A lone arginine stands out on an otherwise largely greasy patch of VP5, a protein from Microviridae, and any binder settling there has to answer its positive charge. The 91-residue minibinder followed here was changed a few residues at a time, and each variant was compared with the best design so far, called the parent sequence. Everything said below about structure or binding comes from computational prediction, not from measurement.

Target sequence (VP5): MMLGVYSVKDTAVNAFLTPFFARTDAEAVRSFSDACMDTKHQFAMHARDYELYRIGTFHDVNGELDTHLGFLVSALSFQVTASVGPEQ

Starting binder sequence: SYEEFIRAVDELFDELERAKPDDDALVRIKSEVLATKILFEKLENFDPEEAEERLERLLERVDELDSEDARLARRFIERLLEIIREYRRSQ

A model of the two together, with the target as the first chain:
């Protein structure tokens, strides 16, 4: 089985946070979205600073870890704009 | 009709996942399509007009690229826009 390796980049300090595994990019994006939409979470409070990346693949059959840095989505994508359309 | 809308979005996303290998440019587009889907799923009152505006801006960025992957991404974004516009008309 192959697991994707993901990490959130804090662009304010140009550093990647502790990585996590997911079976698919969609699963990783959903997990990230939960934090981005939690108003108490740093990713929601400072959404312009946080970006989700795929950083590699882990192969459980041989313990091999491949690295590949690829941007997925910004935390800004989960921020809903209220300033443009106040009709809610 | 909302259930039909969500099902259409799910089917398009599944099609997008199958259409291309993990190309960095396409992965980014797939993630933005998924983000739109998640917003509709999690926010009952997410404005379809806001979703359209986001995808139109994404389409503008894709228009700056001239690759096979960019052309495929454009087609998927346009299909998602059509689905959203049809949903808006059915309201």
């Amino acid at each position: 089985m192959m697991l994707g390796v993901y990490s959130v980049k804090d662009t304010a300090v140009n550093a990647f946070l502790t990585p996590f595994f997911a079976r698919t990019d969609a699963e990783a994006v959903r997990s990230f979205s939960d934090a981005c939409m939690d108003t108490k979470h740093q990713f929601a409070m400072h959404a312009r600073d946080y970006e989700l990346y795929r950083i590699g693949t882990f192969h459980d059959v041989n313990g091999e870890l491949d690295t590949h840095l690829g941007f997925l989505v910004s935390a800004l994508s989960f921020q809903v704009t209220a300033s443009v359309g106040p009709e809610q | 009709s909302y259930e039909e809308f969500i099902r259409a979005v799910d089917e398009l996303f599944d099609e997008l996942e199958r259409a291309k290998p993990d190309d960095d440019a396409l992965v980014r587009i797939k993630s933005e399509v998924l983000a739109t889907k998640i917003l509709f799923e999690k926010l009952e009152n997410f404005d379809p007009e806001e979703a359209e505006e986001r995808l139109e801006r994404l389409l503008e960025r894709v228009d700056e690229l001239d690759s096979e992957d960019a052309r495929l991404a454009r087609r998927f974004i346009e299909r998602l826009l059509e689905i959203i516009r049809e949903y808006r008309r059915s309201q």

The arginine is target R30. Around it lay target helix residues A26, V29, S33 and M37, the helical stretch L76 to F78, the strand residues H68 and F71 to V73, and the loop Q79 to T81. The binder met this surface mainly with its second helix. In the starting model, binder I38 sat among V29, R30, S33 and F78, while binder E41 formed a salt bridge with R30. Binder L34 covered A26 and V29, and binder E32 hydrogen-bonded to S77. From the third helix, binder E50 and R54 reached the target's 77–81 stretch.

The first step combined D24L and L34V on helix 2 with R54W on helix 3. Together they were predicted to diminish binding strongly, and the parent sequence stayed unchanged. L34 had covered A26 and V29, R54 had hydrogen-bonded to the backbone of S77 and Q79, and D24 had held no steady contact. The variant gave no reliable placement on the target. Losing the charged arginine may have contributed, but the three edits cannot be separated.

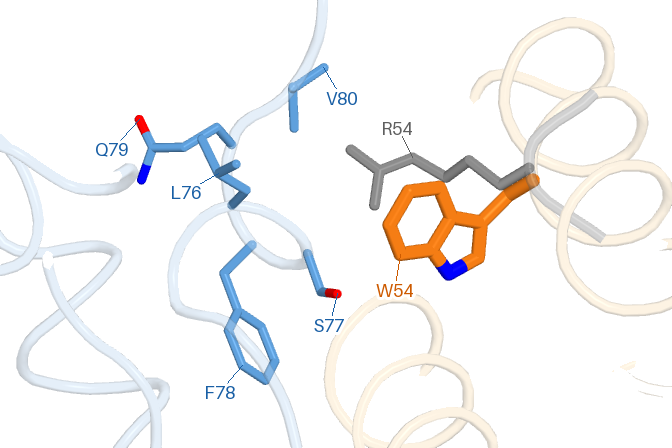
R54W, with the old side chain in gray, the new one in orange and target residues L76, S77, F78, Q79 and V80 in blue. Here and below, any dashes link polar atoms that lie close in one sampled model; the description keeps to bonds found in a majority of the models.

The second step brought in L39F at the end of helix 2, L43F in the following loop and E50R on helix 3. Binding was again predicted to diminish strongly, so the parent sequence was kept. L39 had touched M37 and F78, L43 had touched M37 and V80, and E50 had hydrogen-bonded to T81. No dependable pose remained to show new contacts. Two larger aromatic rings and a reversed charge were probably too much to absorb at once.

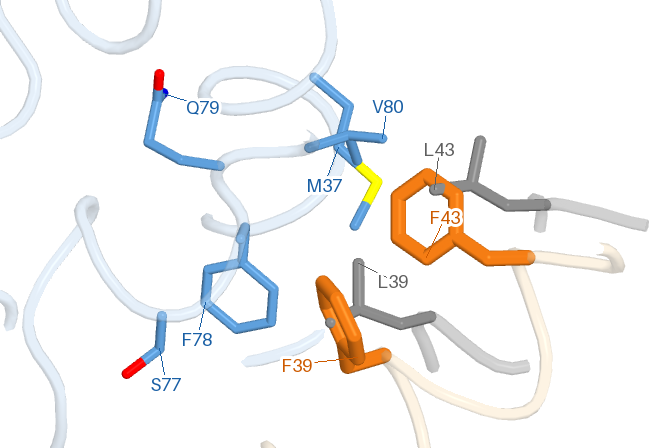
L39F and L43F beside target residues M37, S77, F78, Q79 and V80.

Next came a single edit, E32F, in helix 2. It was predicted to diminish binding, though less drastically, and was not carried forward. The glutamate's hydrogen bond to S77 gave way to simple contact between the phenylalanine and the same serine. Binder L43 also lost M37, and binder F46 lost V80. A plausible reason is that phenylalanine's side chain cannot hydrogen-bond to a polar serine as glutamate did.

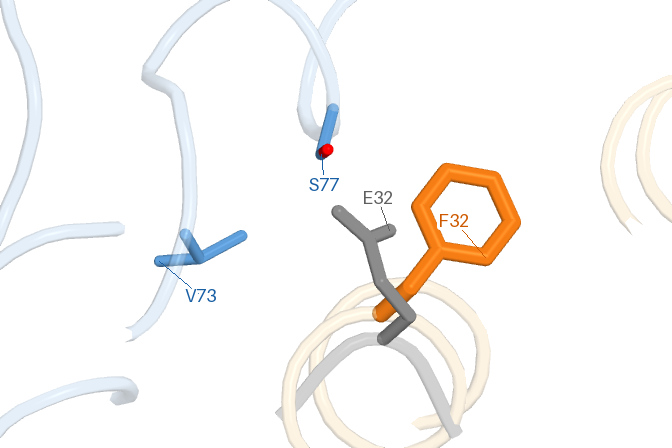
E32F facing target residues V73 and S77.

E32K, K37R and E50I were then tried together. This step, too, was predicted to diminish binding, and the parent sequence stood. K32 lost the bond to S77 and only grazed E87, while R37 remained near the like-charged R30, just as K37 had. I50 kept no steady contact where E50 had bonded to T81. The lost hydrogen bonds offer a likely explanation, without showing which edit mattered most.

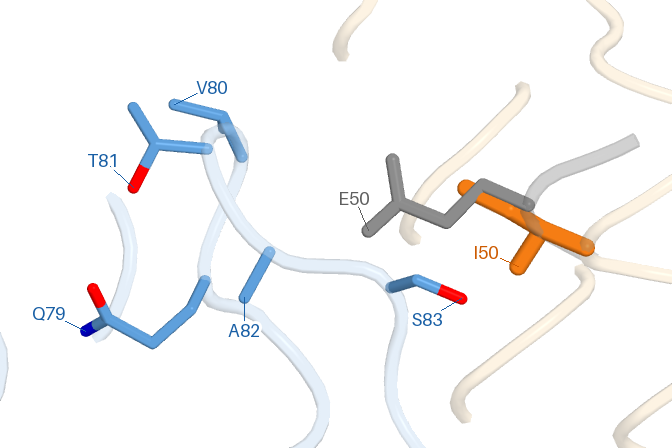
E50I near target residues Q79, V80, T81, A82 and S83.

E41S, alone on helix 2, was predicted to diminish binding and was set aside. The glutamate's salt bridge with R30 vanished, and the serine made no lasting contact in its place. Binder K37 was no longer close to R30, and binder S31 gained V73, yet neither change made up the difference. Serine carries no charge, which probably left the arginine without its partner.

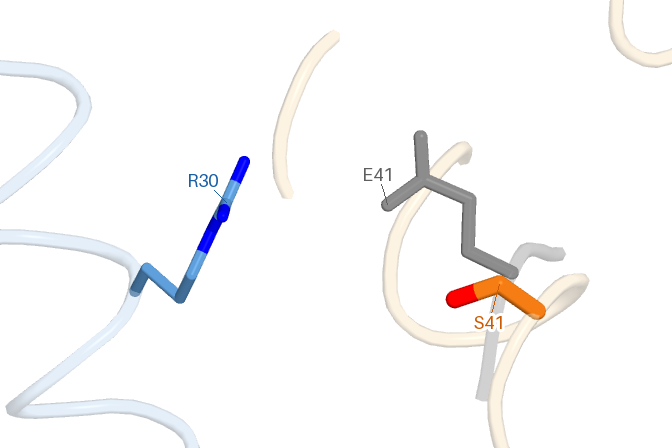
E41S opposite target residue R30.

Another step joined R28V and S31W on helix 2 with E50F on helix 3. The trio was predicted to diminish binding, leaving the parent sequence as it was. V28 still touched F71, and W31 spread over D25, A26, V29, L72 and V73, replacing the serine's hydrogen bond to the backbone of L72. F50 touched T81 but lost the glutamate's hydrogen bonds there. More contact surface evidently did not compensate, perhaps because polar bonds had been given up.

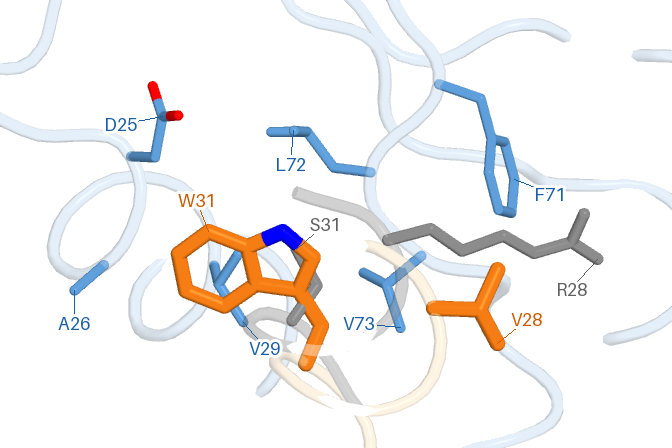
S31W and R28V among target residues D25, A26, V29, F71, L72 and V73.

L43K changed one loop residue. It was predicted to boost binding strongly, and it became part of the parent sequence. Leucine had touched M37 and V80, whereas the lysine had no steady target contact. Nearby, binder D47 now met V80 and binder R54 touched S77, but S31's bond to the backbone of L72 and K42's salt bridge with D34 were lost. The contacts alone do not account for so large a gain; a charged lysine may simply suit an exposed loop better than a greasy leucine.

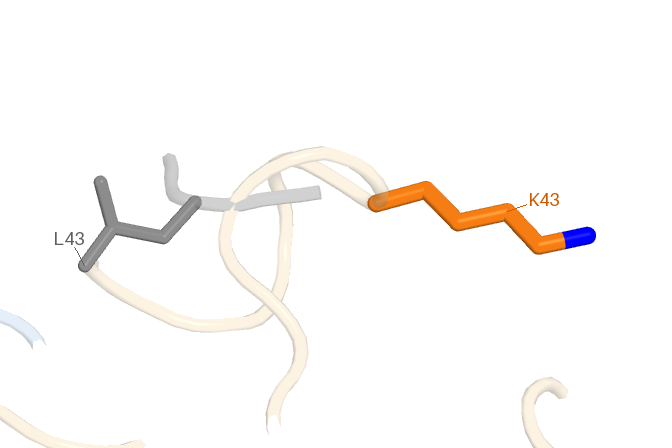
L43K, with no target residue close enough to be drawn.

F46A, in the same loop, was tried on this new parent sequence. It was predicted to diminish binding strongly and was dropped. Neither the phenylalanine nor the alanine held a steady target contact; the only differences were that N45 took over from D47 against V80. Contacts therefore do not explain the loss. The large ring may matter to the binder's own fold.

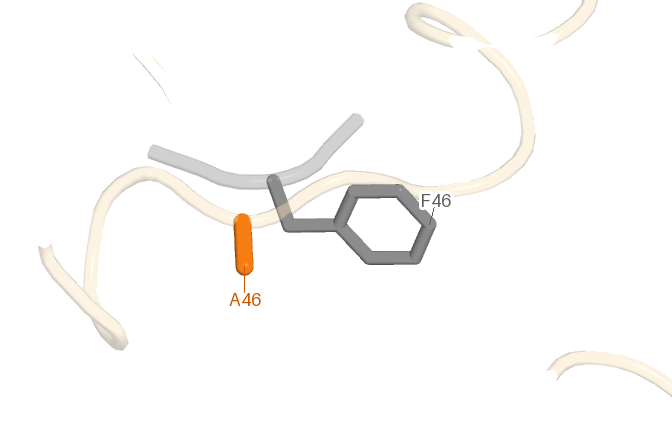
F46A, again with no target residue near enough to be drawn.

D24Y and R28L on helix 2 were combined with N45L in the loop. Binding was predicted to diminish strongly, and the parent sequence did not change. In that parent sequence D24 hydrogen-bonded to H68, R28 touched F71, and N45 only skimmed M37 and V80. With all three replaced, the model lost its firm placement. Swapping three polar or charged residues for bulkier, less polar ones may have been the problem, but the blame cannot be divided.

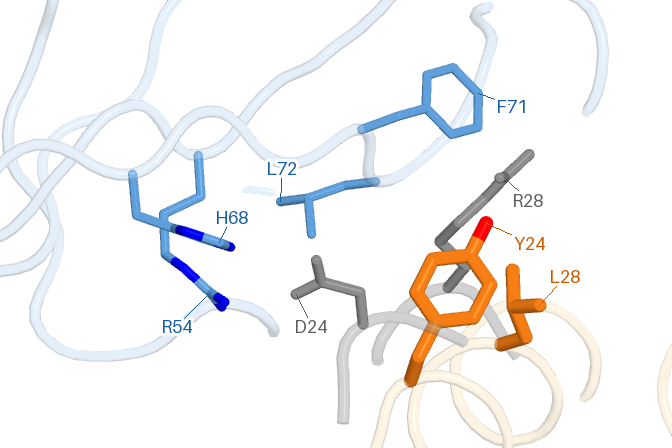
D24Y and R28L near target residues H68, F71 and L72.

The next edit, D47A, shortened a loop side chain. It was predicted to diminish binding strongly, and the aspartate was retained. D47 had rested against V80; A47 reached nothing steadily, and the bond between binder D24 and H68 disappeared as well. Alanine is both smaller and uncharged, so it probably could not fill the aspartate's role.

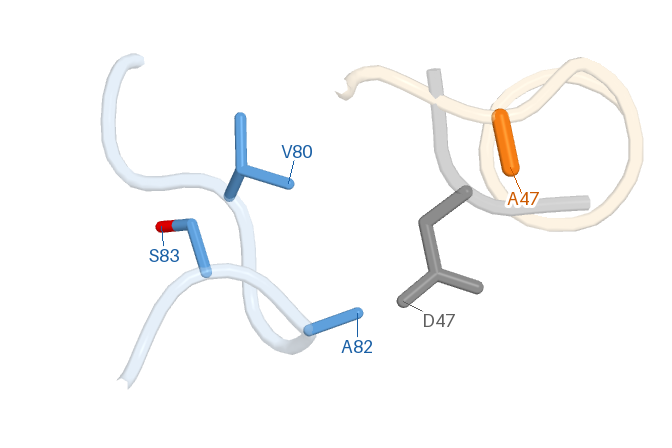
D47A near target residues V80, A82 and S83.

S31D, on helix 2, was predicted to diminish binding strongly and went no further. The aspartate still touched L72, as the serine had, but it now lay close to target D25. D24's bond to H68 and E50's contact with V80 were also lost. Repulsion between two negative charges is the likeliest cause.

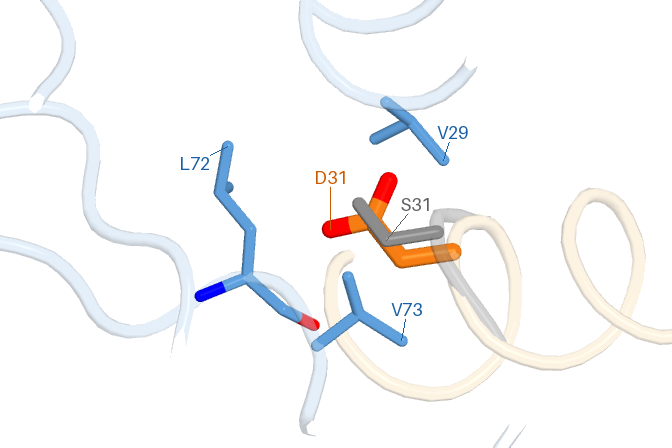
S31D beside target residues V29, L72 and V73.

L34R and L39W on helix 2 were paired with E53N on helix 3. This combination was predicted to diminish binding strongly, so the parent sequence held. R34 kept V29 but lost A26, while W39 kept F78, Q79 and V80 and added M37. E53 had merely brushed A82, and N53 merely brushed T81. The whole binder shifted, perhaps because a charged arginine sat poorly on a greasy patch.

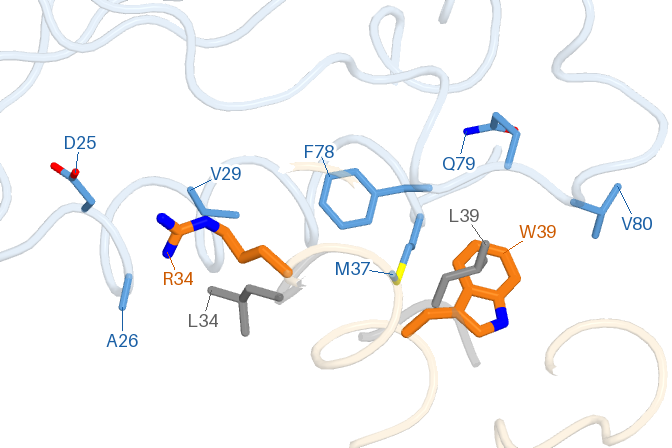
L39W and L34R among target residues D25, A26, V29, M37, F78, Q79 and V80.

F40V trimmed a ring on helix 2. It was predicted to diminish binding strongly and was discarded. F40 had scarcely touched V80 and V40 had no steady contact, so little was lost directly. Elsewhere, D24 lost H68, S31 lost L72 and L39 lost V80, while N45 gained V80. The smaller side chain may have left the helix less well supported.

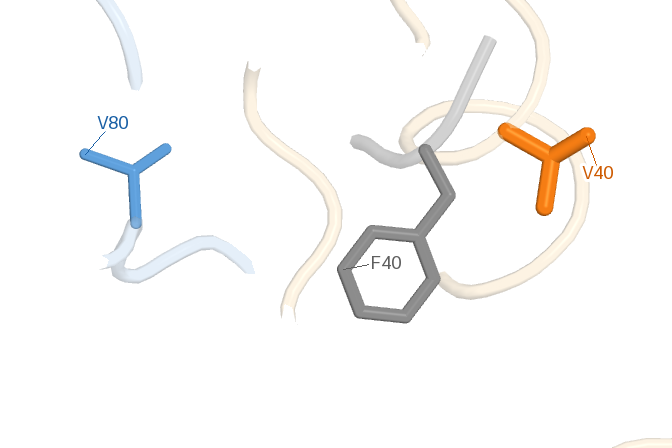
F40V near target residue V80.

R28S on helix 2, K42R in the loop and E53R on helix 3 arrived together. They were predicted to boost binding, and all three entered the parent sequence. S28 exchanged the arginine's contact with F71 for a hydrogen bond to the backbone of L72. R42 rested on M37, which K42 had hardly reached, and R53 held no steady contact. N45 gained V80 as E50 lost it. The new polar bond and the fuller contact with M37 may both have helped, but no edit was tested alone.

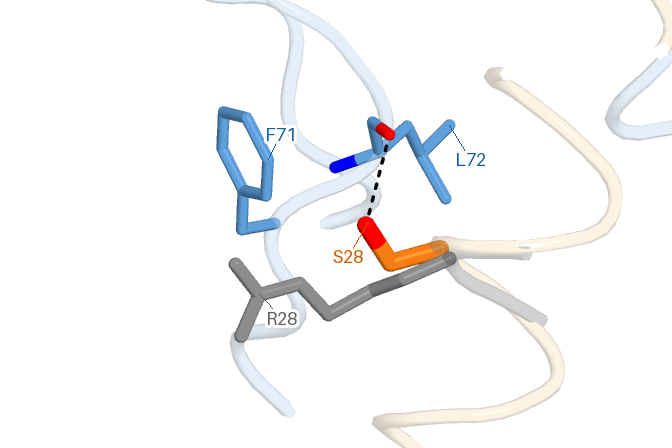
R28S beside target residues F71 and L72.

E17V on helix 1, A35W on helix 2 and R54T on helix 3 made up another step. Binding was predicted to diminish strongly, and the parent sequence was left intact. A35 had fitted against F78, R54 had bonded to the backbone of S77 and Q79, and E17 had barely met A26. No trustworthy pose survived. Tryptophan is far larger than alanine and may not have fitted, although the loss of R54 could also have contributed.

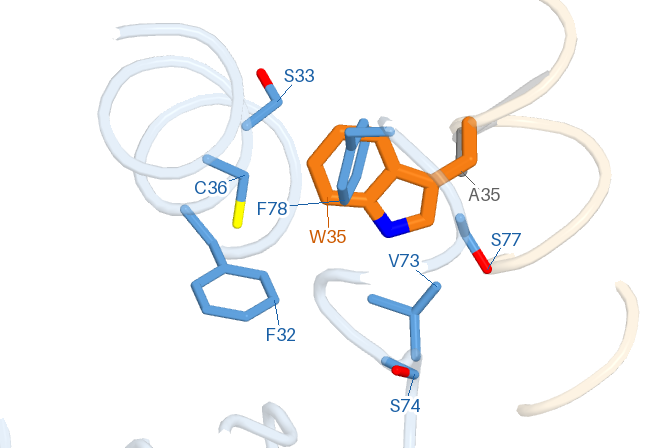
A35W near target residues F32, S33, C36, V73, S74, S77 and F78.

E32S, F46A and D47A were then merged. The set was predicted to diminish binding strongly and was rejected. S32 lost the bond to S77 and only brushed L72; A46 brushed V80, and A47 touched nothing steadily. R42 gained a salt bridge with D34, which was evidently not enough. All three side chains became smaller, a probable source of the loss.

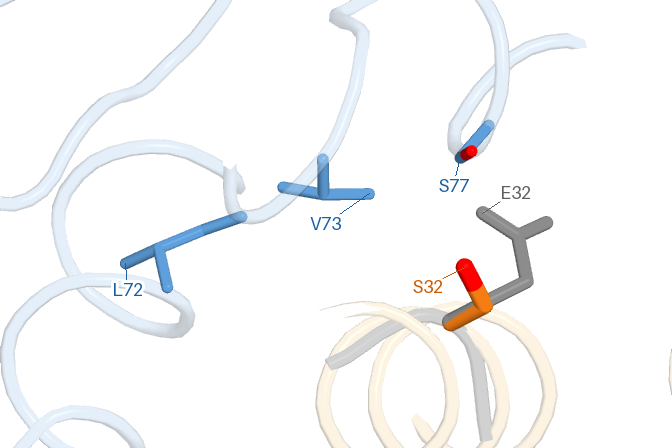
E32S near target residues L72, V73 and S77.

F46A was also tried by itself on the current parent sequence. It was predicted to diminish binding strongly, and F46 stayed. Neither side chain held the target, and the variant even gained contacts from F13 to A26 and from L39 to M37. The interface offers no explanation, so a role for the ring inside the binder remains the more plausible guess.

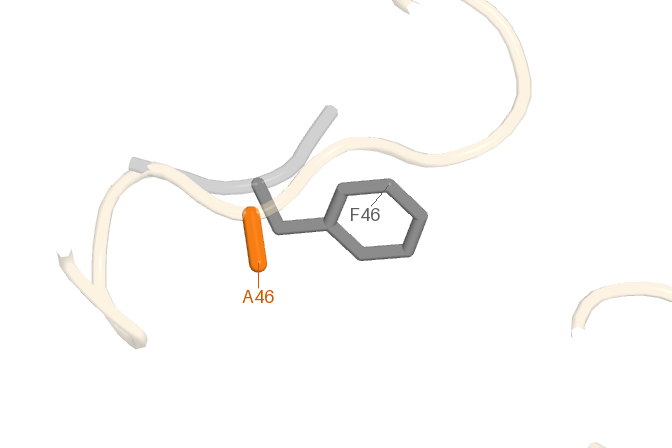
F46A, with no target residue close enough to be drawn.

The best design overall carried L43K, R28S, K42R and E53R, and was predicted to bind far better than the starting binder.

Final binder sequence: SYEEFIRAVDELFDELERAKPDDDALVSIKSEVLATKILFERKENFDPEEAERRLERLLERVDELDSEDARLARRFIERLLEIIREYRRSQ

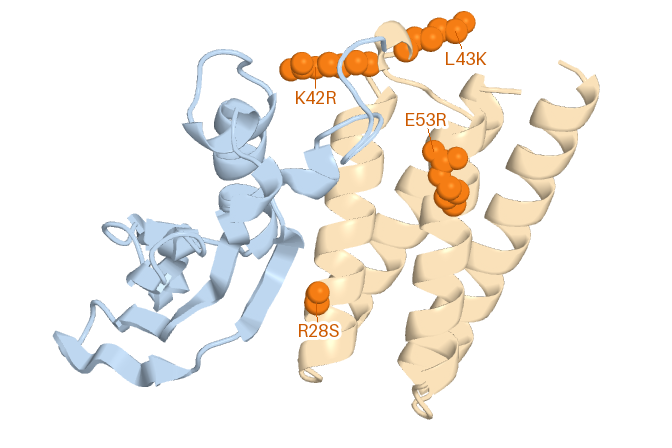
The whole final complex, with the target in pale blue, the binder in pale orange and the changed side chains as orange spheres.

Taken together, the predictions favor a binder that meets this site with a greasy helix edged by well-placed polar groups. At position 41 they favor an acid to pair with target R30. At 32 they favor glutamate, bonded to S77; phenylalanine alone, and lysine or serine in company, all fared worse. Position 31 suits a small neutral serine, since aspartate came too near D25, and tryptophan did not help in its combination. L34, A35, I38 and L39 form the greasy center over A26, V29, S33 and F78. Changes at 34, 35 and 39 failed only alongside other edits, so caution there is sensible rather than proven, and I38 was never varied.

At the edges, the predictions favor lysine at 43 and aspartate at 47, along with arginine at 54, though that last position was changed only in combinations. Serine at 28 and arginine at 42 came with a gain shared among three edits. F40 and F46 are best kept large and aromatic, even though they hardly touch the target. What to avoid is trading hydrogen bonds or charge pairs for mere bulk, placing negative charge near D25, and judging a residue only by its contacts.